# Antibody Fv variants against a Microbacteriaceae thioredoxin family protein

The target was a thioredoxin family protein from Microbacteriaceae. Its site combined a helix face, neighbouring strands and charged loops. All structures and outcomes here were predicted by computation, and none came from an assay.

Target sequence: MRVEILHIEDCANWEEAALRVRTALAVTGHEDATIIITTLRTQEDAARVAFAGSPTITVDGQDLFPTDGGTTDLACRIYFTPSGLAGLPTVGQLTEAIGHRRIGGARVGGATS

Starting Fv: VH: QVQLQESGPGLVKPSETLSLTCTVSGFSVSSYSLHWVRQAPGKGLEWLGVIRSQGRTYYNTPFTSRLTISVDTSKNQFSLKLSSVTAADTAVYYCAREDSSAFDHWGQGTLVTVSS VL: EIVLTQSPDFQSVTPKEKVTITCRASQSVFNELHWYQQKPDQSPKLLIKHIDELESGIPSRFSGSGSGTDFTLTINSLEAEDAATYYCQQSFGKVLTFGQGTKLEIK

This is the structural model for those sequences.
């Protein structure tokens, strides 16, 4: 499992994203997963990856929180969290999203797959 | 070609303000995070602070009350002011550009001596 | 503050031999670790960024490895021109820090 945090220079939160991702990986039994922090400087850089605003968190090249479309715009990302709009997903959201990916089969009713 | 060059007085009296300018060419000061790093004679490198491309600054903890980093976009320059200097501030001062989190280009450095 | 501790502080080395310099971080810095070379009376020069990414123009005898808290700079066949002080630097914290430096001399 390869986790990548894609960010731009002008957006804060990537350091906190890395700490939350590490916590979620430990909770889901992936303590040895590689976490790579990648800075995007140009729109061409963003076009080569699954970027959807800074920070974007990918697992094996796929956005952990898919949106209706990616963007090459170098902009900060907004997440919908249980406590409202935020610049980062919560540890709980990360834990749930990572937990769904570790099950290669389908879940019954989308809960166990 | 990317270049950075420090300039300013080489001698500053104790309790006064050290003031340096970094003139850059080959890129815009508004497009990169720009750093000041110093090195006391015979010592290692010490990070002082950064001005980010949107103008926000962060300073190393010991310098938060004495250090100001600012940018002049019209002159393509950024600067350092360090107030209330002592002999401990005697060092070579470098400006540096950050690209992809690393310092990919450095100025030549300028020695500033704090002495009466 | 994230403290970087290099080892050794000083090493005298025979040309053509392999040199290893280590850098240990007081907490994980992920892949935000970089290496610089500084020759006497010169500015630092970026060698390696993000653990193992060799900067353009740097000889391939330089390599980096490690993860998290333990990092290594390797010079596989030392040349006389490699006599310098080497620094690791982390960019994960808001306060950036350097290791104390490792001075290499040629025997």
């Amino acid at each position: 499992m390869r986790v990548e945090i894609l960010h731009i220079e002008d957006c804060a939160n990537w350091e906190e994203a890395a700490l939350r991702v590490r916590t979620a990986l430990a909770v889901t039994g992936h303590e040895d997963a590689t976490i790579i922090i990648t800075t995007l400087r140009t729109q061409e850089d963003a076009a080569r990856v699954a970027f959807a605003g800074s920070p974007t968190i990918t697992v094996d090249g796929q956005d952990l929180f898919p949106t209706d479309g990616g963007t090459t715009d170098l902009a900060c990302r907004i997440y919908f969290t249980p406590s409202g709009l935020a610049g980062l997903p919560t540890v709980g959201q990360l834990t749930e999203a990572i937990g769904h990916r570790r099950i290669g089969g389908a879940r019954v009713g989308g809960a166990t797959s | 070609q990317v270049q950075l060059q420090e300039s300013g007085p080489g001698l500053v009296k104790p309790s006064e303000t050290l003031s340096l300018t970094c003139t850059v060419s080959g890129f815009s000061v508004s497009s990169y995070s720009l750093h000041w790093v110093r090195q006391a004679p015979g010592k290692g490198l010490e990070w002082l602070g950064v001005i980010r491309s949107q103008g926000r600054t962060y300073y190393n903890t010991p310098f938060t009350s004495r250090l100001t980093i600012s940018v002049d976009t019209s002159k393509n320059q950024f600067s350092l002011k360090l107030s209330s200097v002592t002999a401990a501030d005697t060092a070579v001062y470098y400006c540096a550009r950050e690209d992809s989190s690393a310092f990919d280009h450095w100025g030549q450095g300028t020695l500033v001596t704090v002495s009466s | 503050e994230i403290v970087l501790t290099q080892s050794p502080d000083f090493q005298s080395v025979t040309p053509k031999e392999k040199v290893t310099i280590t850098c240990r971080a007081s907490q994980s810095v992920f892949n935000e670790l970089h290496w610089y070379q500084q020759k006497p009376d010169q500015s630092p020069k970026l060698l390696i960024k993000h653990i193992d990414e060799l900067e353009s123009g740097i000889p391939s005898r330089f390599s980096g490895s490690g993860s998290g808290t333990d990092f290594t700079l390797t010079i596989n066949s030392l040349e006389a021109e490699d006599a310098a002080t080497y620094y690791c630097q982390q960019s994960f914290g808001k306060v950036l820090t350097f290791g104390q430096g490792t001075k290499l001399e040629i025997k």

Numbering is sequential along each chain. Binder residues are marked heavy or light, and unmarked residues are the target's. At the start, the light chain covered a largely hydrophobic patch around W14, A18, L19, I35 and I37, while the heavy chain made polar contacts with E9, D10, T39 and R41. Each candidate was made from, and compared with, the incumbent, the best design so far.

1. Light F92L changed a CDR-L3 phenylalanine that lay against W14, E15, A18, L19 and I37. The variant was predicted to be strongly affinity-lowering and was set aside. It could not be placed reliably on the target, so its contacts were unknown. Leucine probably could not cover the patch as the broad, nonpolar ring had.

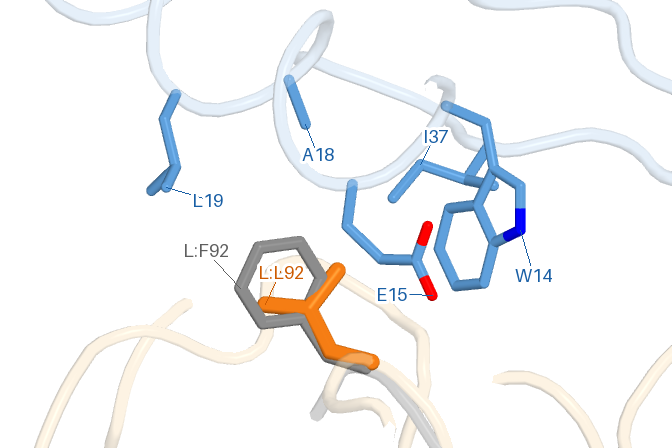
Light F92L laid onto the earlier pose beside W14, E15, A18, L19 and I37, with the old side chain gray, the new one orange and target residues blue. These views use one predicted model apiece and draw its polar contacts as dashes; the text goes by what most predictions agree on, which may be fewer bonds.

2. Light S28W replaced a CDR-L1 serine that only grazed R22. With this mutation applied, predicted binding went up sharply, and the candidate became the incumbent. The tryptophan rested against R22, and its large ring plausibly gave the arginine a surface for stacking or cation–π attraction.

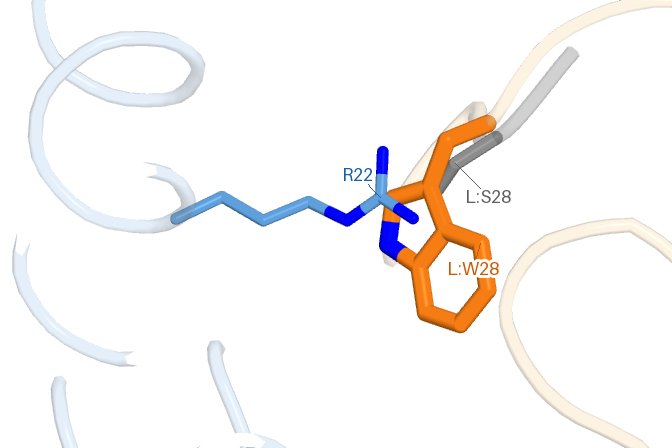
Light S28W beside R22.

3. Heavy S101H changed a CDR-H3 serine that hydrogen-bonded to T39. The variant's modelled grip was tighter than before, and the mutation was carried forward. Histidine kept that bond, added another to H7 and packed against H7 and W14. A polar ring apparently suited a spot offering both hydrogen-bond partners and aromatic surface.

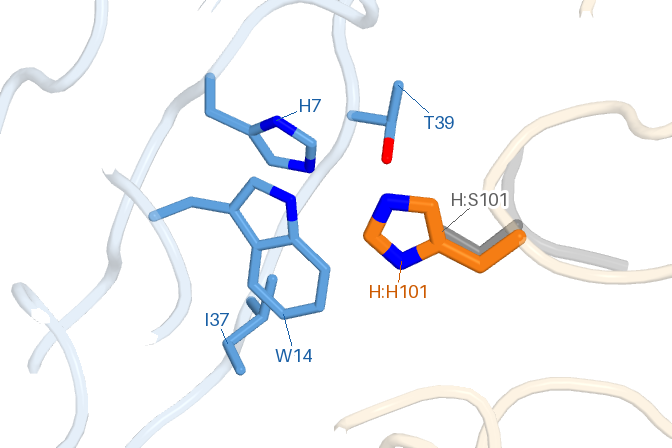
Heavy S101H among H7, W14, I37 and T39.

4. Heavy S100D altered the adjacent serine, which brushed T39. Predicted affinity fell steeply, and the incumbent stayed. Aspartate made the same marginal contact, so the contacts did not explain the loss. Another negative charge beside heavy E98 and heavy D99 may have been unfavorable.

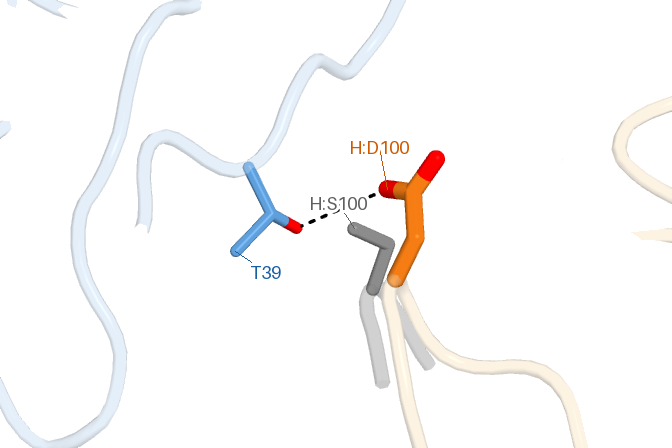
Heavy S100D beside T39.

5. Light F92Y added a hydroxyl to the ring that met W14, E15, L19 and I37 in the incumbent. The computed consequence was worse binding, and phenylalanine was retained. Tyrosine kept W14 and E15 and hydrogen-bonded to the E15 backbone, but lost L19 and I37. Heavy H101 also lost its bond to T39, and light F30 its contact with L19. Accommodating the hydroxyl probably drew the ring off the hydrophobic surface.

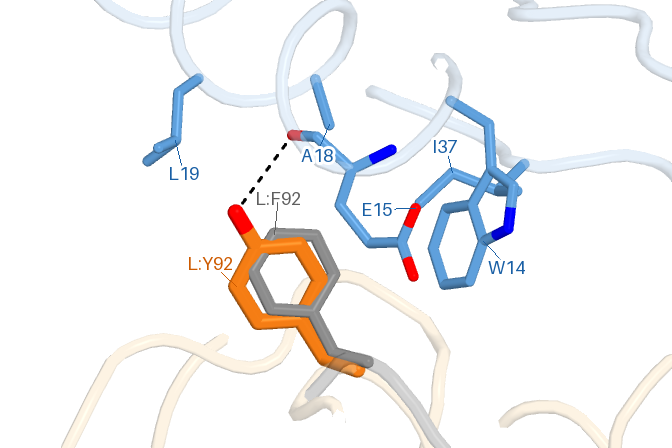
Light F92Y with W14, E15, A18, L19 and I37.

6. Heavy R56T replaced a CDR-H2 arginine with no lasting target contact. The variant was predicted to be affinity-preserving, which left the incumbent in place. Threonine did not engage the target either, the likely reason it mattered little. Nearby, heavy S53 gained a hydrogen bond to E9 while heavy Q54 lost one to D10.

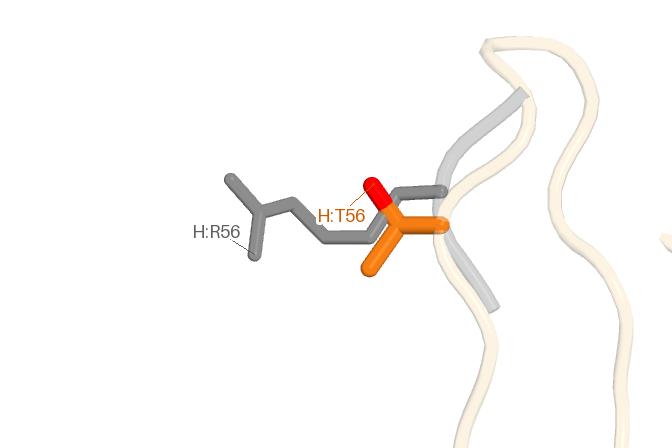
Heavy R56T, with no target residue near enough to draw.

7. Heavy Y32H changed a CDR-H1 tyrosine that packed against R41 and hydrogen-bonded to it. With histidine there, predicted binding stayed flat, and the mutation was not kept. The new ring reproduced both interactions, while heavy Q54 lost a hydrogen bond to D10. Tyrosine itself seemed inessential.

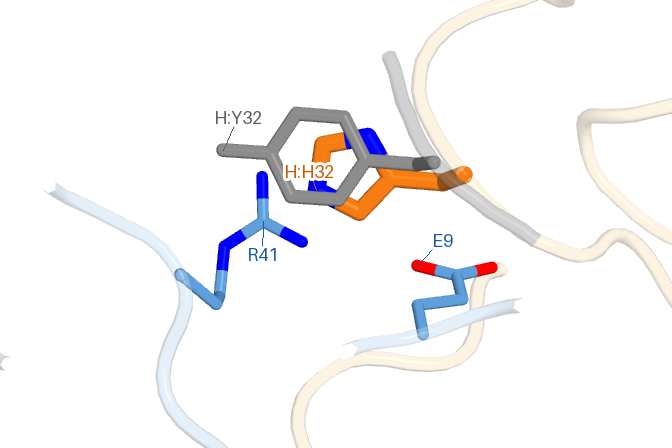
Heavy Y32H near E9 and R41.

8. Heavy Y32L put an aliphatic side chain in place of the same tyrosine against R41. The modelled grip was about as tight as before, and the incumbent stood. Leucine only skimmed E9 and R41, suggesting that the ring's packing and hydrogen bond brought little net benefit.

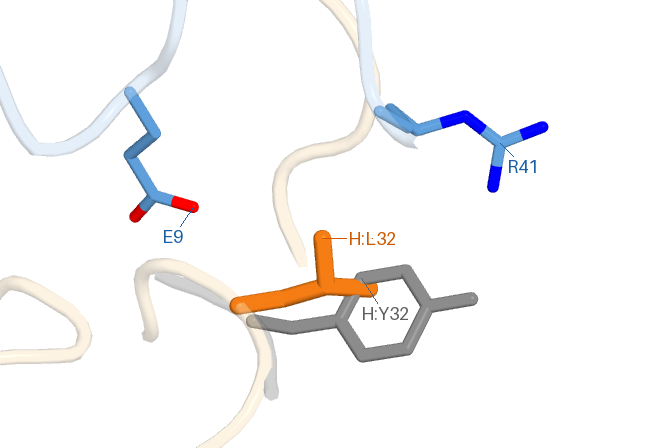
Heavy Y32L near E9 and R41.

9. Light S91L enlarged a CDR-L3 serine in faint contact with W14. Predicted affinity fell, and the candidate was dropped. Leucine made no better contact with W14, while heavy S53 and heavy Q54 lost hydrogen bonds to D10 and heavy H101 lost its bond to H7. The added bulk may have shifted how the heavy loops sat on the target.

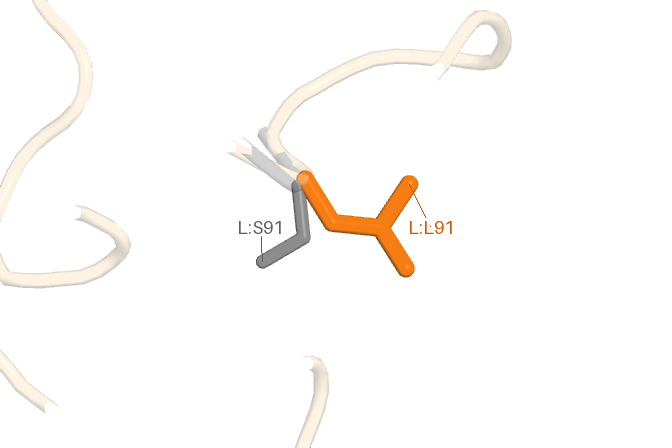
Light S91L, with no target residue near enough to draw.

10. Light F30M replaced the CDR-L1 phenylalanine lying across A18, L19, R22, I35 and I37. Computed binding worsened greatly, so the incumbent remained. No dependable bound arrangement emerged from which to read contacts. A flexible methionine presumably could not stand in for a flat ring spanning helix and strand.

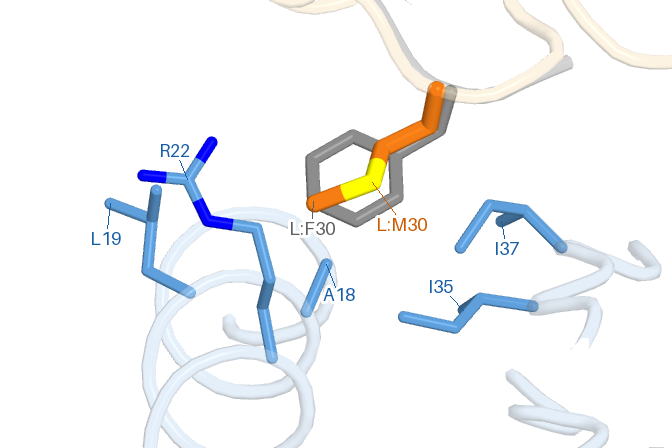
Light F30M with A18, L19, R22, I35 and I37.

11. Light F30Y added a hydroxyl to that same ring between helix and strand. The variant was predicted to preserve affinity and was not adopted. Tyrosine retained A18, R22, I35 and I37, gave up L19 and hydrogen-bonded to the A18 backbone. Keeping the ring probably preserved most of the packing, with the new bond perhaps offsetting the rest.

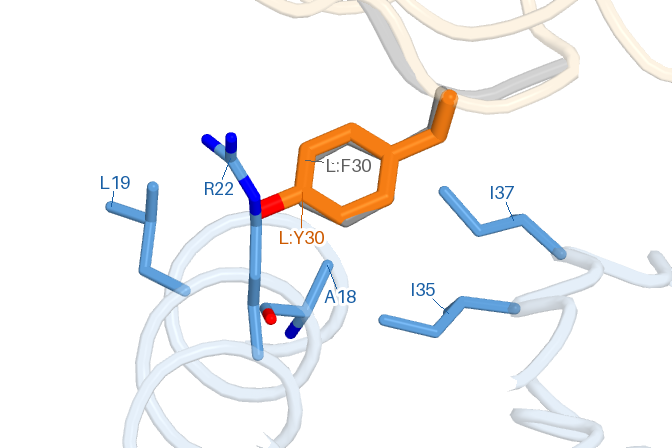
Light F30Y with A18, L19, R22, I35 and I37.

12. Light E32L changed a CDR-L1 glutamate that sat against W14 and I37. Once it was applied, predicted binding went up, and this candidate became the incumbent. Leucine touched the same residues. The gain likely came from covering them with a nonpolar side chain, avoiding the cost of stripping water from a carboxylate.

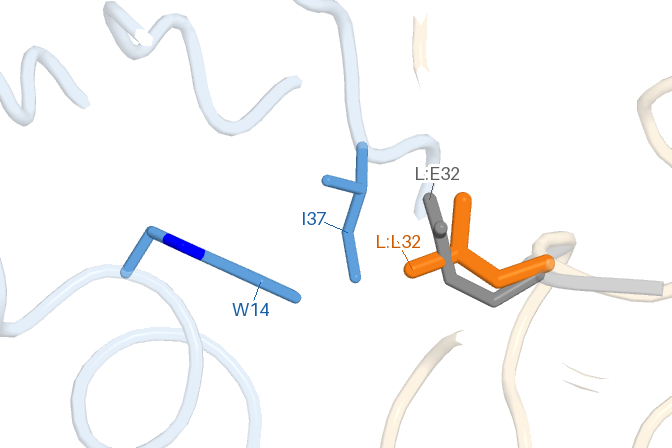
Light E32L beside W14 and I37.

13. Light K94Q neutralized a CDR-L3 lysine that formed a salt bridge with E15. The predicted grip was neither clearly tighter nor looser, and lysine stayed. Glutamine hardly reached E15, implying that the bridge was worth little, as is common for ion pairs exposed to water.

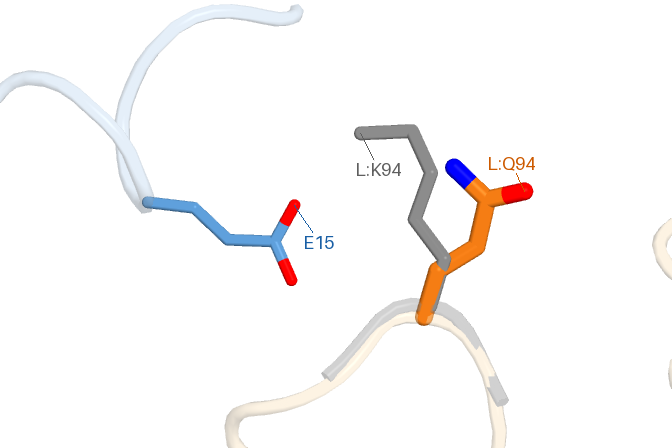
Light K94Q beside E15.

14. Heavy S53I replaced a CDR-H2 serine that hydrogen-bonded to D10. Predicted affinity held steady, and the incumbent was unchanged. Isoleucine lost the bond and leaned on E9 instead, possibly an even trade.

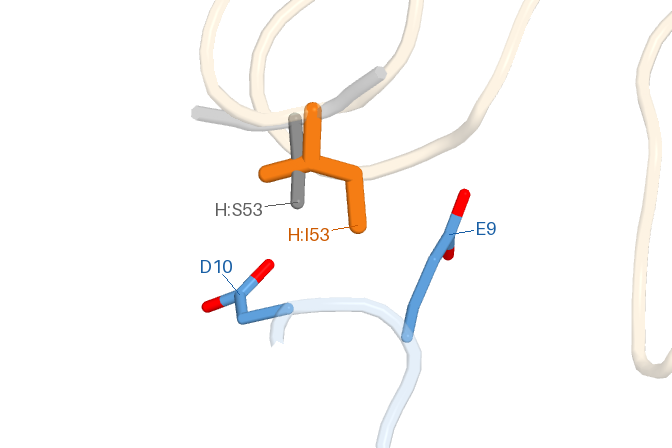
Heavy S53I near E9 and D10.

15. Light K94R exchanged the lysine paired with E15 for another cation. Computed binding held, and the mutation was not carried forward. Arginine kept the salt bridge, and a backbone hydrogen bond to E15 appeared. Together with the glutamine result, this suggested that binding depended little on this pairing.

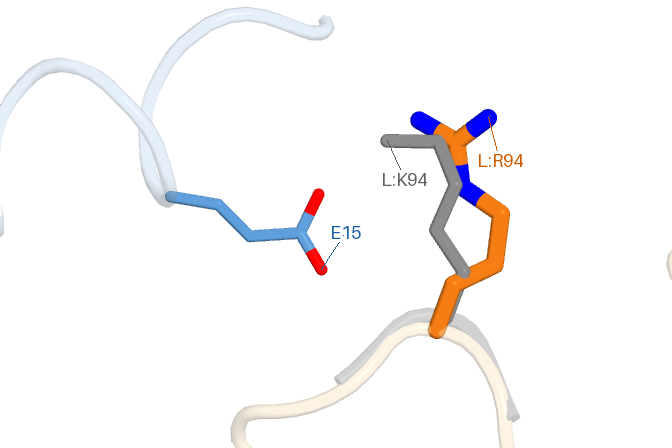
Light K94R beside E15.

16. Heavy Q54K changed a CDR-H2 glutamine that rested against D10. The variant was modelled as affinity-preserving and did not displace the incumbent. Lysine also rested against D10 but formed no salt bridge, which may be why the complementary charge brought no gain.

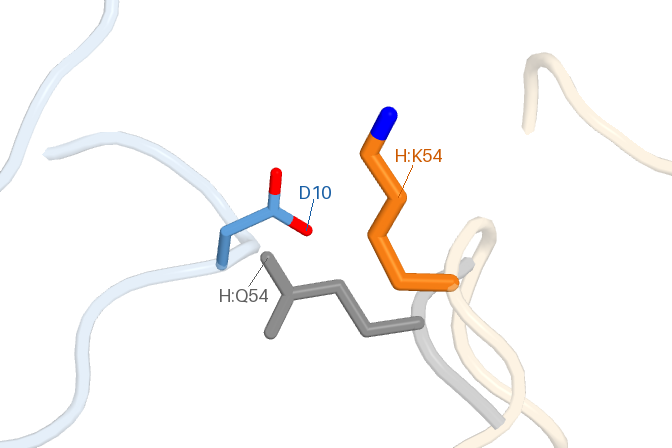
Heavy Q54K beside D10.

17. Light F30L put a branched aliphatic side chain in place of the ring on A18, L19, R22, I35 and I37. Predicted binding went down sharply, and the candidate was rejected. Leucine reached only I35. Light F92 lost W14, and the hydrogen bonds from heavy Y32 to R41 and heavy H101 to T39 disappeared. A new heavy E98 backbone bond to R41 and heavy H101 packing against I37 did not compensate. Hydrophobicity alone thus seemed insufficient here without an aromatic ring.

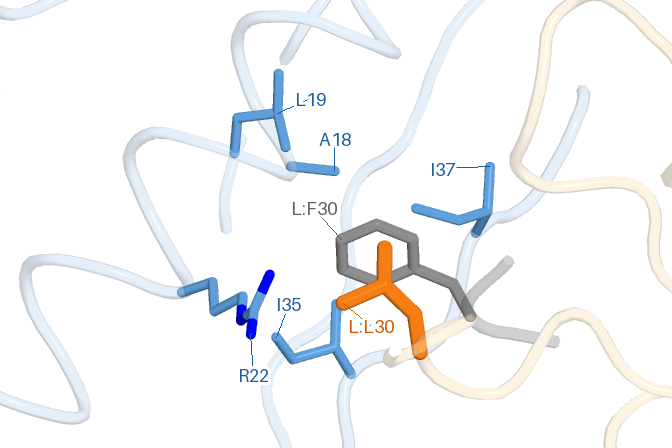
Light F30L with A18, L19, R22, I35 and I37.

The best design of the series carried light S28W/E32L and heavy S101H. Its predicted binding was far better than that of the starting Fv, and its interface was modelled with confidence.

Final Fv: VH: QVQLQESGPGLVKPSETLSLTCTVSGFSVSSYSLHWVRQAPGKGLEWLGVIRSQGRTYYNTPFTSRLTISVDTSKNQFSLKLSSVTAADTAVYYCAREDSHAFDHWGQGTLVTVSS VL: EIVLTQSPDFQSVTPKEKVTITCRASQWVFNLLHWYQQKPDQSPKLLIKHIDELESGIPSRFSGSGSGTDFTLTINSLEAEDAATYYCQQSFGKVLTFGQGTKLEIK

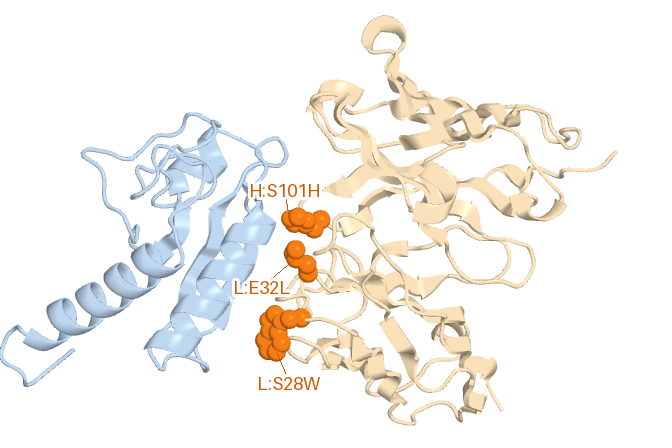
The final complex, with the target pale blue, the binder pale orange and the side chains of light S28W/E32L and heavy S101H as orange spheres.

The predictions favored a binder anchored by aromatic rings on the hydrophobic patch between helix and strand. Light 30 needed phenylalanine or tyrosine, and light 92 did best with phenylalanine. Around these anchors, the models preferred tryptophan at light 28 against R22, nonpolar leucine at light 32 against W14 and I37, and histidine at heavy 101 reaching H7, W14 and T39.

Heavy 32, 53, 54 and 56 and light 94 tolerated the mutations tried but offered no predicted gain. The contacts of heavy S33 with E9, heavy D99 with R41 and light N31 with the I37 backbone appeared in both the starting and final designs, though their importance went untested. The predictions argued against leucine or methionine at light 30, leucine or tyrosine at light 92, the bulk of leucine at light 91 and acidic aspartate at heavy 100.